A nanobody against a DUF7344 domain-containing protein from Haloferax

A histidine, whose ring can both pack against neighbours and form hydrogen bonds, sits on a helix of this Haloferax DUF7344 domain-containing protein, among hydrophobic and charged side chains. The binder is a nanobody, numbered sequentially along its chain. All structures and binding effects described here are computed, and none comes from an experiment.

The target, possibly one domain of the protein: MVAAAPPRLDEAFDALGNVHRRRLLMGLRRRRRARLDAATRDAAGGGGRDRDRLKVELFHVHLPKLADAGFVEWNRRRGSVACGPRFDEIEPLLRFLDEDAGELSAGGCD

The starting nanobody: QVQLQESGGGLVQPGGSLRLSCAASGTDDFFVVLGWYRQAPGKERELVASINVFGGPLYAESVEGRFTISRDNVKNTLYLQMNSLKPEDTAMYYCRDFITDSWGQGTQVTVSS

This is the structural model for those sequences.
Amino acid sequence: MVAAAPPRLDEAFDALGNVHRRRLLMGLRRRRRARLDAATRDAAGGGGRDRDRLKVELFHVHLPKLADAGFVEWNRRRGSVACGPRFDEIEPLLRFLDEDAGELSAGGCD
Amino acid sequence: QVQLQESGGGLVQPGGSLRLSCAASGTDDFFVVLGWYRQAPGKERELVASINVFGGPLYAESVEGRFTISRDNVKNTLYLQMNSLKPEDTAMYYCRDFITDSWGQGTQVTVSS
């Protein structure tokens, strides 16, 4: 069995460098797949402003970018996104950003 | 600085067709994602369709199959071919450049017998 290659740090930070991409990827940790509207809701994080603009950005920019990196499988014709073949490489980082961000805030330097 | 100018609106009977145009210009003419919105009286502005520079269209469900978005990258012109028009398509139609968040002034489409 070949061990999964560690994520390239630059690729991981590039993928995670946008709040909407982070929220979308965190949603996929749980549901494994989503239609574009559900993915847009996850990416918005309850914000609710200009949902149509975010949907357009996901469709034309964010999902193609994440698919090119292998972190999602994006079917543009069906409007569906799922965990990609490299999702396991970034999933631990998503967990740290979600869970450990709270712990880091509580334990930060004074 | 980006400028967007819509044209092609008008009065048309139900079942008719119109073609909207949006001329995009400015000192930065690299227009990556363009789209059409519409706003009917008493309603929120809504996305109709969007298209990237490579021709990947996204449509609202209410217009899919009836409307076709396209673009001419040489002329920097965005089009919306509207077929099988219905009274509920009556609205002010706006062109938007998503990169600069720029809007046109709009063109009125009225579908009425």

Initially, nanobody Val33, Ser50, Asn52 and Gly56 surround target His60. Nanobody Leu47 and Leu58 lie against target Val56 and its neighbours, while Arg96, Phe98 and Asp101 of the CDR3 loop meet target Asp50 and Arg53. All mutations are in the nanobody, and each variant is compared with the parent sequence, the best design up to that point.

The variant p.Ser50Lys/p.Asn52His is predicted to weaken binding. In the parent, both CDR2 residues hydrogen-bond to target His60, and Ser50 also rests on target Val56. The variant has no reliable pose, so crowding by the larger side chains is only an inference.

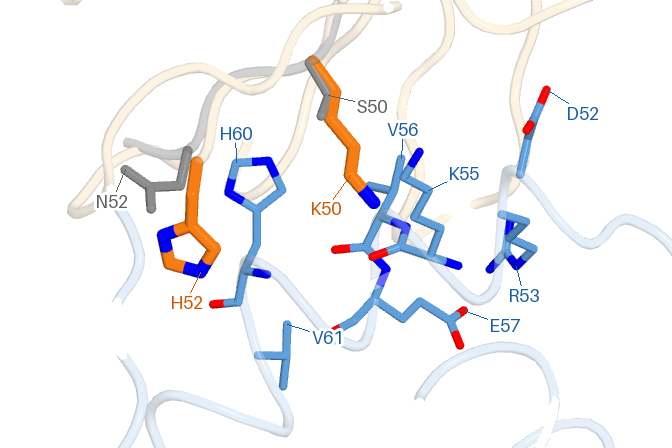
p.Ser50Lys/p.Asn52His laid onto the parent pose near target Val56 and His60, with old side chains gray, new ones orange and target residues blue. Each close-up shows one of several predicted models, with close polar atoms joined by dashes; the discussion ignores those that don't recur across predictions.

With p.Ser50Ala, the modelled interaction gets weaker and the pose becomes uncertain. Alanine removes only the hydroxyl that bonds to target His60. Since a smaller residue should not crowd the site, that hydrogen bond probably matters.

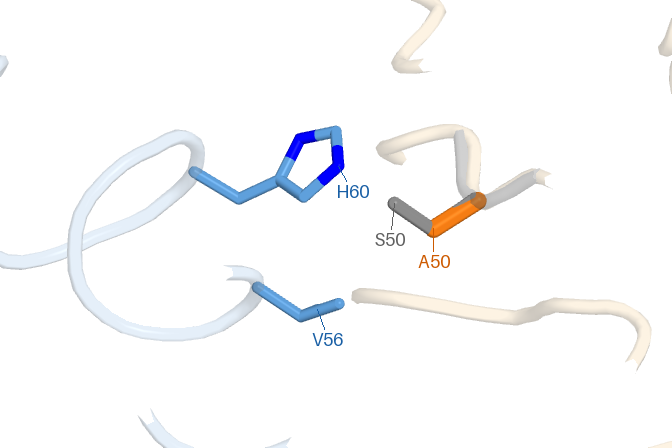
p.Ser50Ala laid onto the parent pose, with target Val56 and His60.

The pair p.Gly56Pro/p.Asp101Met ranks lower. Proline restricts the backbone where Gly56 hydrogen-bonds to target His60, and methionine cannot reproduce the salt bridge from Asp101 to target Arg53. Either could account for the lack of a dependable pose.

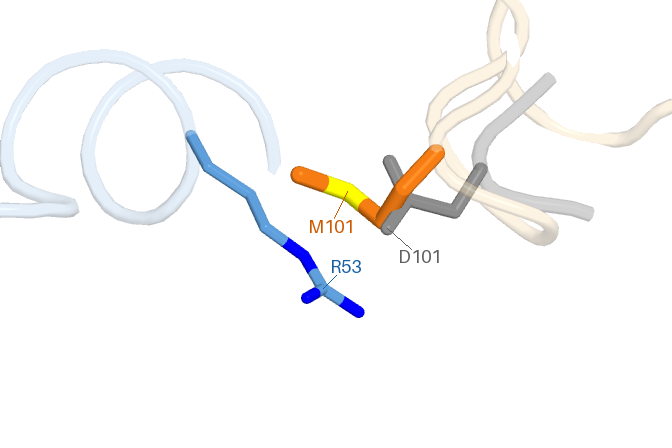
p.Asp101Met beside target Arg53.

Weaker binding is predicted for p.Pro57Leu, which cannot be placed with confidence. Pro57 only grazes target Phe59, so its contacts explain little. Its rigid ring may instead help shape CDR2.

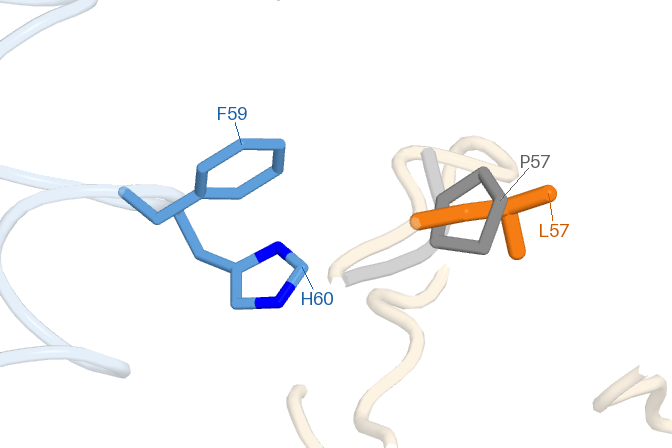
p.Pro57Leu near target Phe59 and His60.

The mutation p.Phe98Leu ranks lower. Phe98 packs against target Arg53 and Val56 and makes a backbone hydrogen bond to the arginine. Leucine is still hydrophobic but gives no settled pose, suggesting that the broad, flat ring suits this surface better.

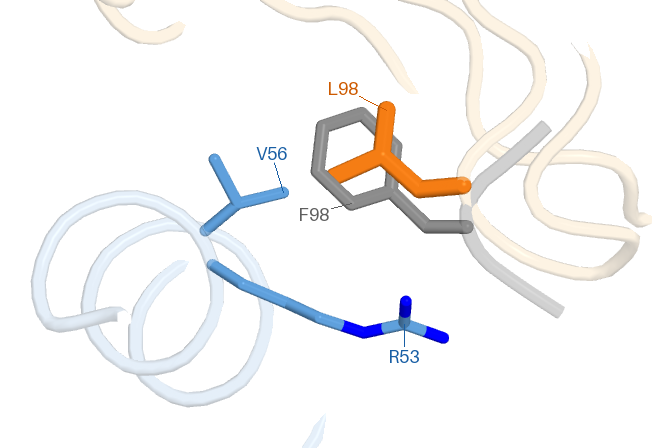
p.Phe98Leu with target Arg53 and Val56.

For p.Asp101Tyr, the predicted interaction is weaker and the placement unreliable. A bulky, neutral ring replaces the carboxylate paired with target Arg53. Losing that charge attraction is a likely cause, although size may contribute.

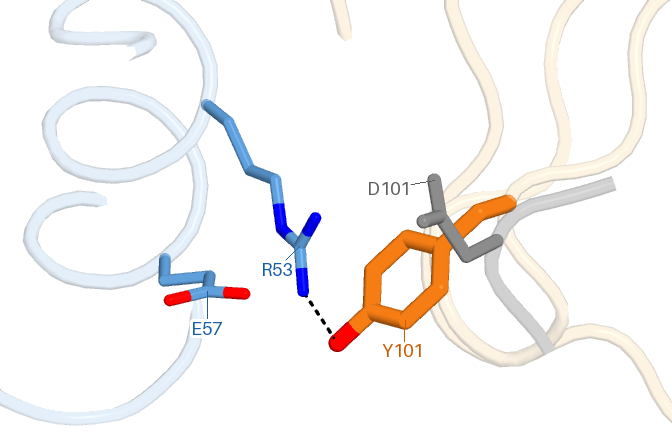
p.Asp101Tyr near target Arg53 and Glu57.

The variant p.Ser50Val/p.Asn52Phe ranks below the parent sequence. Both side chains that hydrogen-bond to target His60 become nonpolar, and no trustworthy pose emerges. Added hydrophobic surface apparently does not compensate for the polar partners.

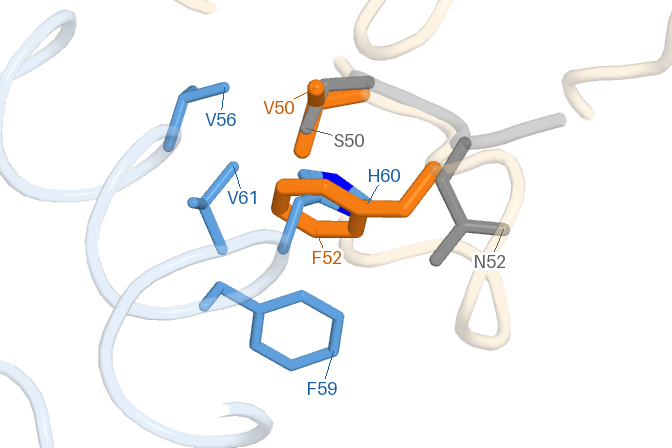
p.Ser50Val/p.Asn52Phe laid onto the parent pose, with target Val56, Phe59 and His60.

Together, p.Val33Glu/p.Asp101Ser are predicted to weaken binding. Glutamate puts a charge where CDR1 packs against target His60, while serine removes the charge facing target Arg53. The pose is uncertain, and the two effects cannot be separated.

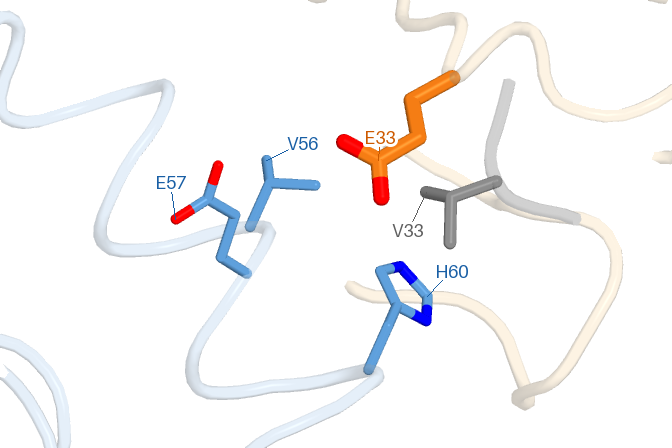
p.Val33Glu near target Val56, Glu57 and His60.

The modelled interaction also weakens with p.Ser50Pro/p.Phe98Gln. The nanobody gives up both the hydroxyl directed at target His60 and the ring covering target Arg53 and Val56. No clear pose results, as with the earlier single mutations at these positions.

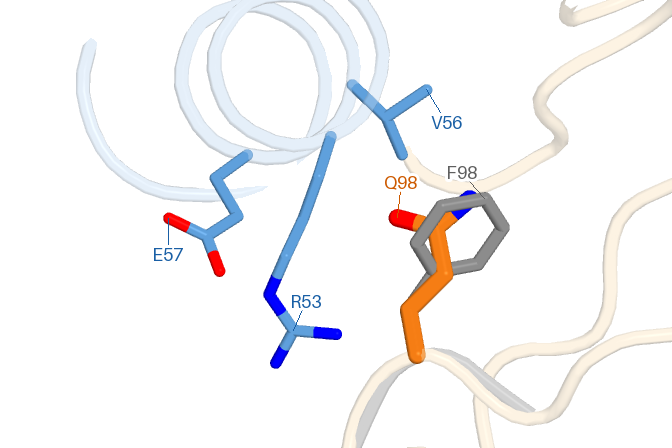
p.Phe98Gln laid onto the parent pose, with target Arg53 and Val56.

The mutation p.Val33Ile is predicted to strengthen binding, and this variant becomes the parent sequence. Isoleucine packs against target His60 just as valine does. It keeps the branched, nonpolar character and adds one carbon, which plausibly fills the space beside the ring more completely.

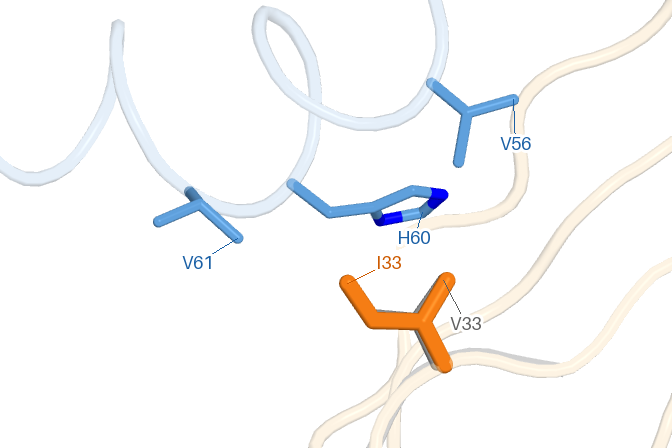
p.Val33Ile with target Val56, His60 and Val61.

The variant p.Asn52Asp/p.Thr100Leu ranks far lower. Nanobody Asn52 packs against and hydrogen-bonds to target His60, whereas Thr100 has no lasting target contact. Without a credible pose, it is unclear whether the new charge, an effect of leucine on CDR3, or their combination is responsible.

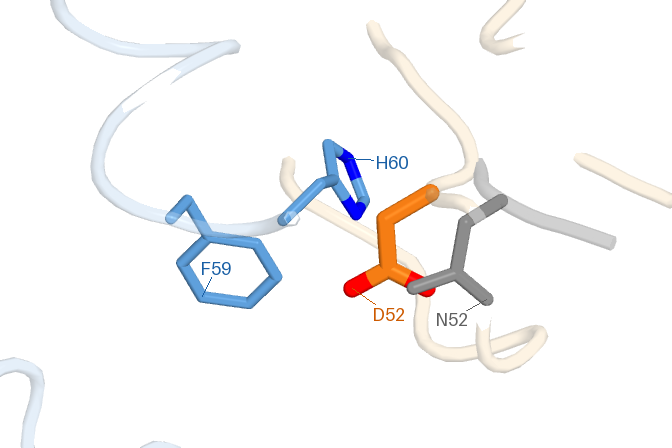
p.Asn52Asp laid onto the parent pose, with target Phe59 and His60.

With p.Val32His/p.Asn52Asp, the modelled interaction gets stronger, and both mutations enter the parent sequence. Nanobody Asp52 keeps the packing and hydrogen bond at target His60 and adds a salt bridge to Arg76, in a target loop. Position 32 makes no consistent contact before or after. The bridge is a plausible benefit, though neither mutation is tested alone. Aspartate is evidently acceptable here, which casts suspicion on Leu100 in the preceding variant.

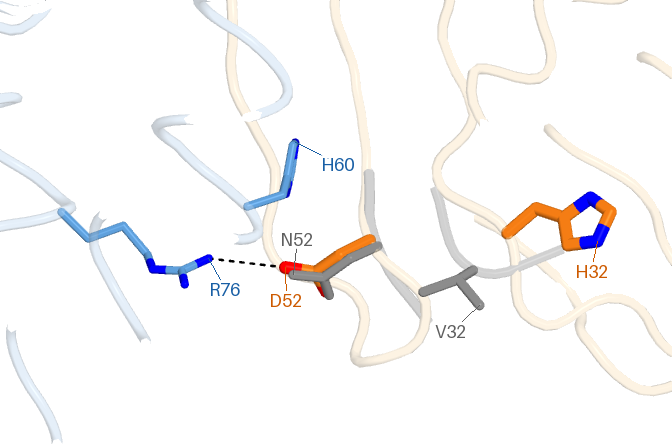
p.Val32His/p.Asn52Asp with target His60 and Arg76.

Much weaker binding is predicted for p.Phe98Gln/p.Asp101Tyr. Target Arg53 loses both the ring that lies against it and the carboxylate that balances its charge, which may explain why the nanobody has no well-defined placement.

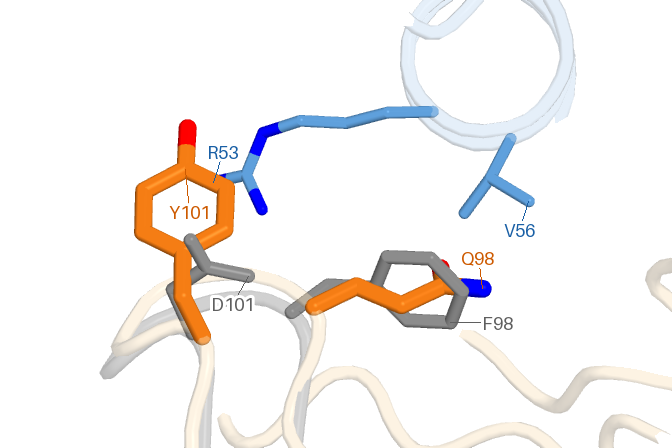
p.Phe98Gln/p.Asp101Tyr laid onto the parent pose, with target Arg53 and Val56.

The mutation p.Phe98Tyr ranks far lower. Tyrosine retains the backbone hydrogen bond to target Arg53 and the packing on Arg53 and Val56, so the contacts do not explain the drop. The added hydroxyl may be hard to accommodate, and an aromatic ring alone seems insufficient.

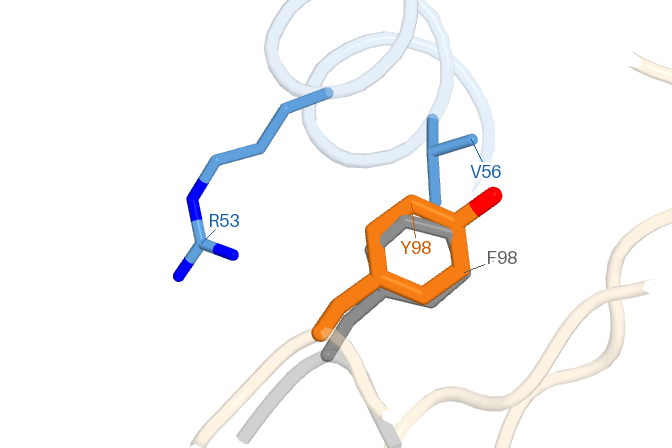
p.Phe98Tyr with target Arg53 and Val56.

For p.Phe98Ile/p.Asp101Ala, the modelled interaction gets much weaker, with no convincing pose. Isoleucine lacks the flat face that meets target Arg53 and Val56, and alanine cannot form the salt bridge. This agrees with the other losses at both positions without apportioning the cost.

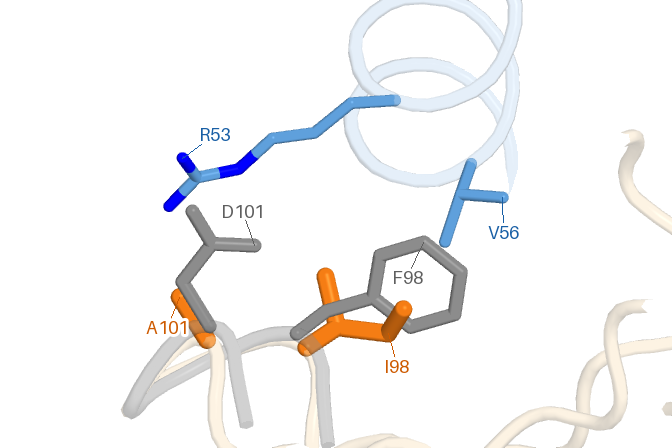
p.Phe98Ile/p.Asp101Ala with target Arg53 and Val56.

The variant p.Gly56Asn ranks higher and becomes the parent sequence. By this stage, Gly56 only brushes target Phe59, His60 and Arg76. Asparagine supplies a side chain that packs against Arg76, while the salt bridge from nanobody Asp52 to that arginine disappears. The new packing appears to outweigh the loss, so that bridge seems dispensable.

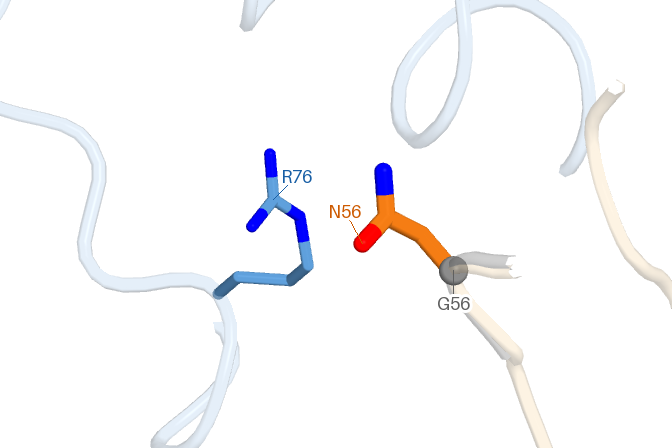
p.Gly56Asn beside target Arg76.

The pair p.Ile51Tyr/p.Asp52Leu is predicted to weaken binding greatly, and its pose is unresolved. Leucine cannot make the side-chain hydrogen bond from nanobody Asp52 to target His60. Ile51 scarcely reaches that histidine, but a bulky tyrosine could distort CDR2, so either mutation may contribute.

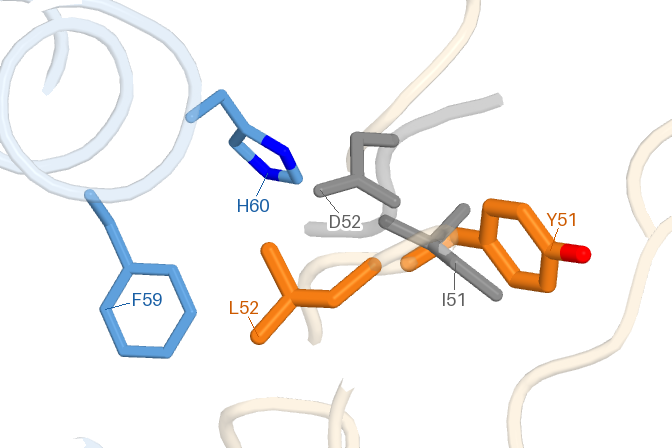
p.Ile51Tyr/p.Asp52Leu near target Phe59 and His60.

Stronger binding is predicted for p.Gly55Leu/p.Ile99Asn, and both mutations are kept. Neither position holds a steady contact with the target before or after, so the contacts offer no explanation. An indirect effect on the shape of CDR2 or CDR3 is possible.

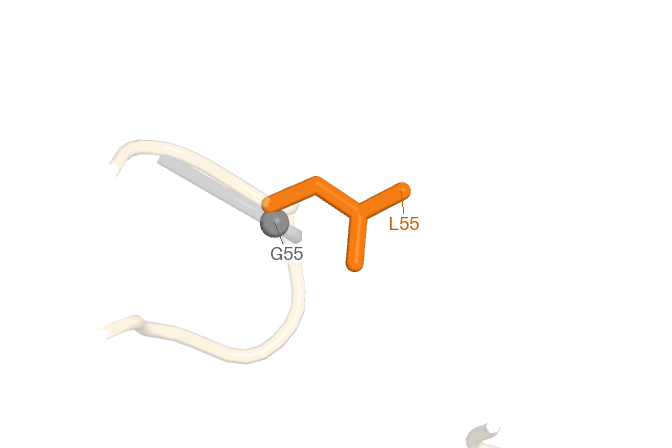
p.Gly55Leu, with no target residue close enough to be drawn.

The best design overall is thus p.Val32His/p.Val33Ile/p.Asn52Asp/p.Gly55Leu/p.Gly56Asn/p.Ile99Asn. It ranks far above the starting nanobody, and its interface is predicted with confidence.

The final sequence: QVQLQESGGGLVQPGGSLRLSCAASGTDDFFHILGWYRQAPGKERELVASIDVFLNPLYAESVEGRFTISRDNVKNTLYLQMNSLKPEDTAMYYCRDFNTDSWGQGTQVTVSS

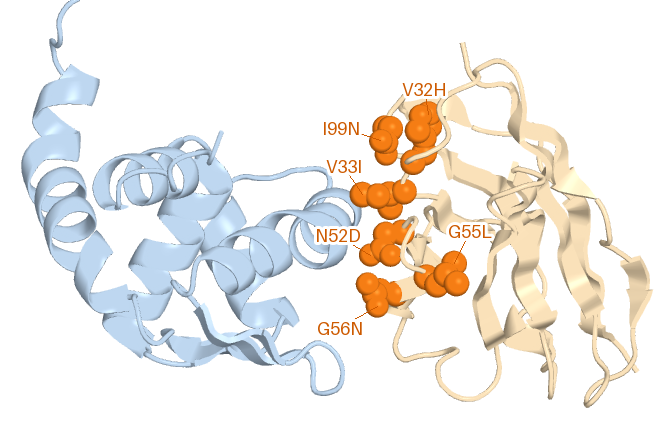
The whole final complex, with the target pale blue, the nanobody pale orange and side chains that differ from the start as orange spheres.

Around target His60, the predictions favor compact hydrogen-bonding side chains, serine at nanobody position 50 and aspartate or asparagine at 52, alongside nonpolar packing from isoleucine at 33. At target Arg53 and Val56 they favor phenylalanine at 98, with aspartate at 101 to pair with the arginine. Asparagine at 56 extends the interface to target Arg76.

Other contacts persist without being tested by mutation. Nanobody Leu47 packs on target Asp52 and Val56 and makes a backbone hydrogen bond to the aspartate, and Leu58 covers target Lys55, Val56 and Phe59. Nanobody Arg96 forms a salt bridge with target Asp50, despite lying near the like charge of target Arg53.

The predictions disfavor removing the hydroxyl at nanobody position 50, placing bulky or nonpolar residues at 52, neutralizing Asp101, and exchanging Pro57 for leucine, although the evidence at 52 comes only from paired mutations. They also argue against replacing Phe98, even with a residue as similar as tyrosine.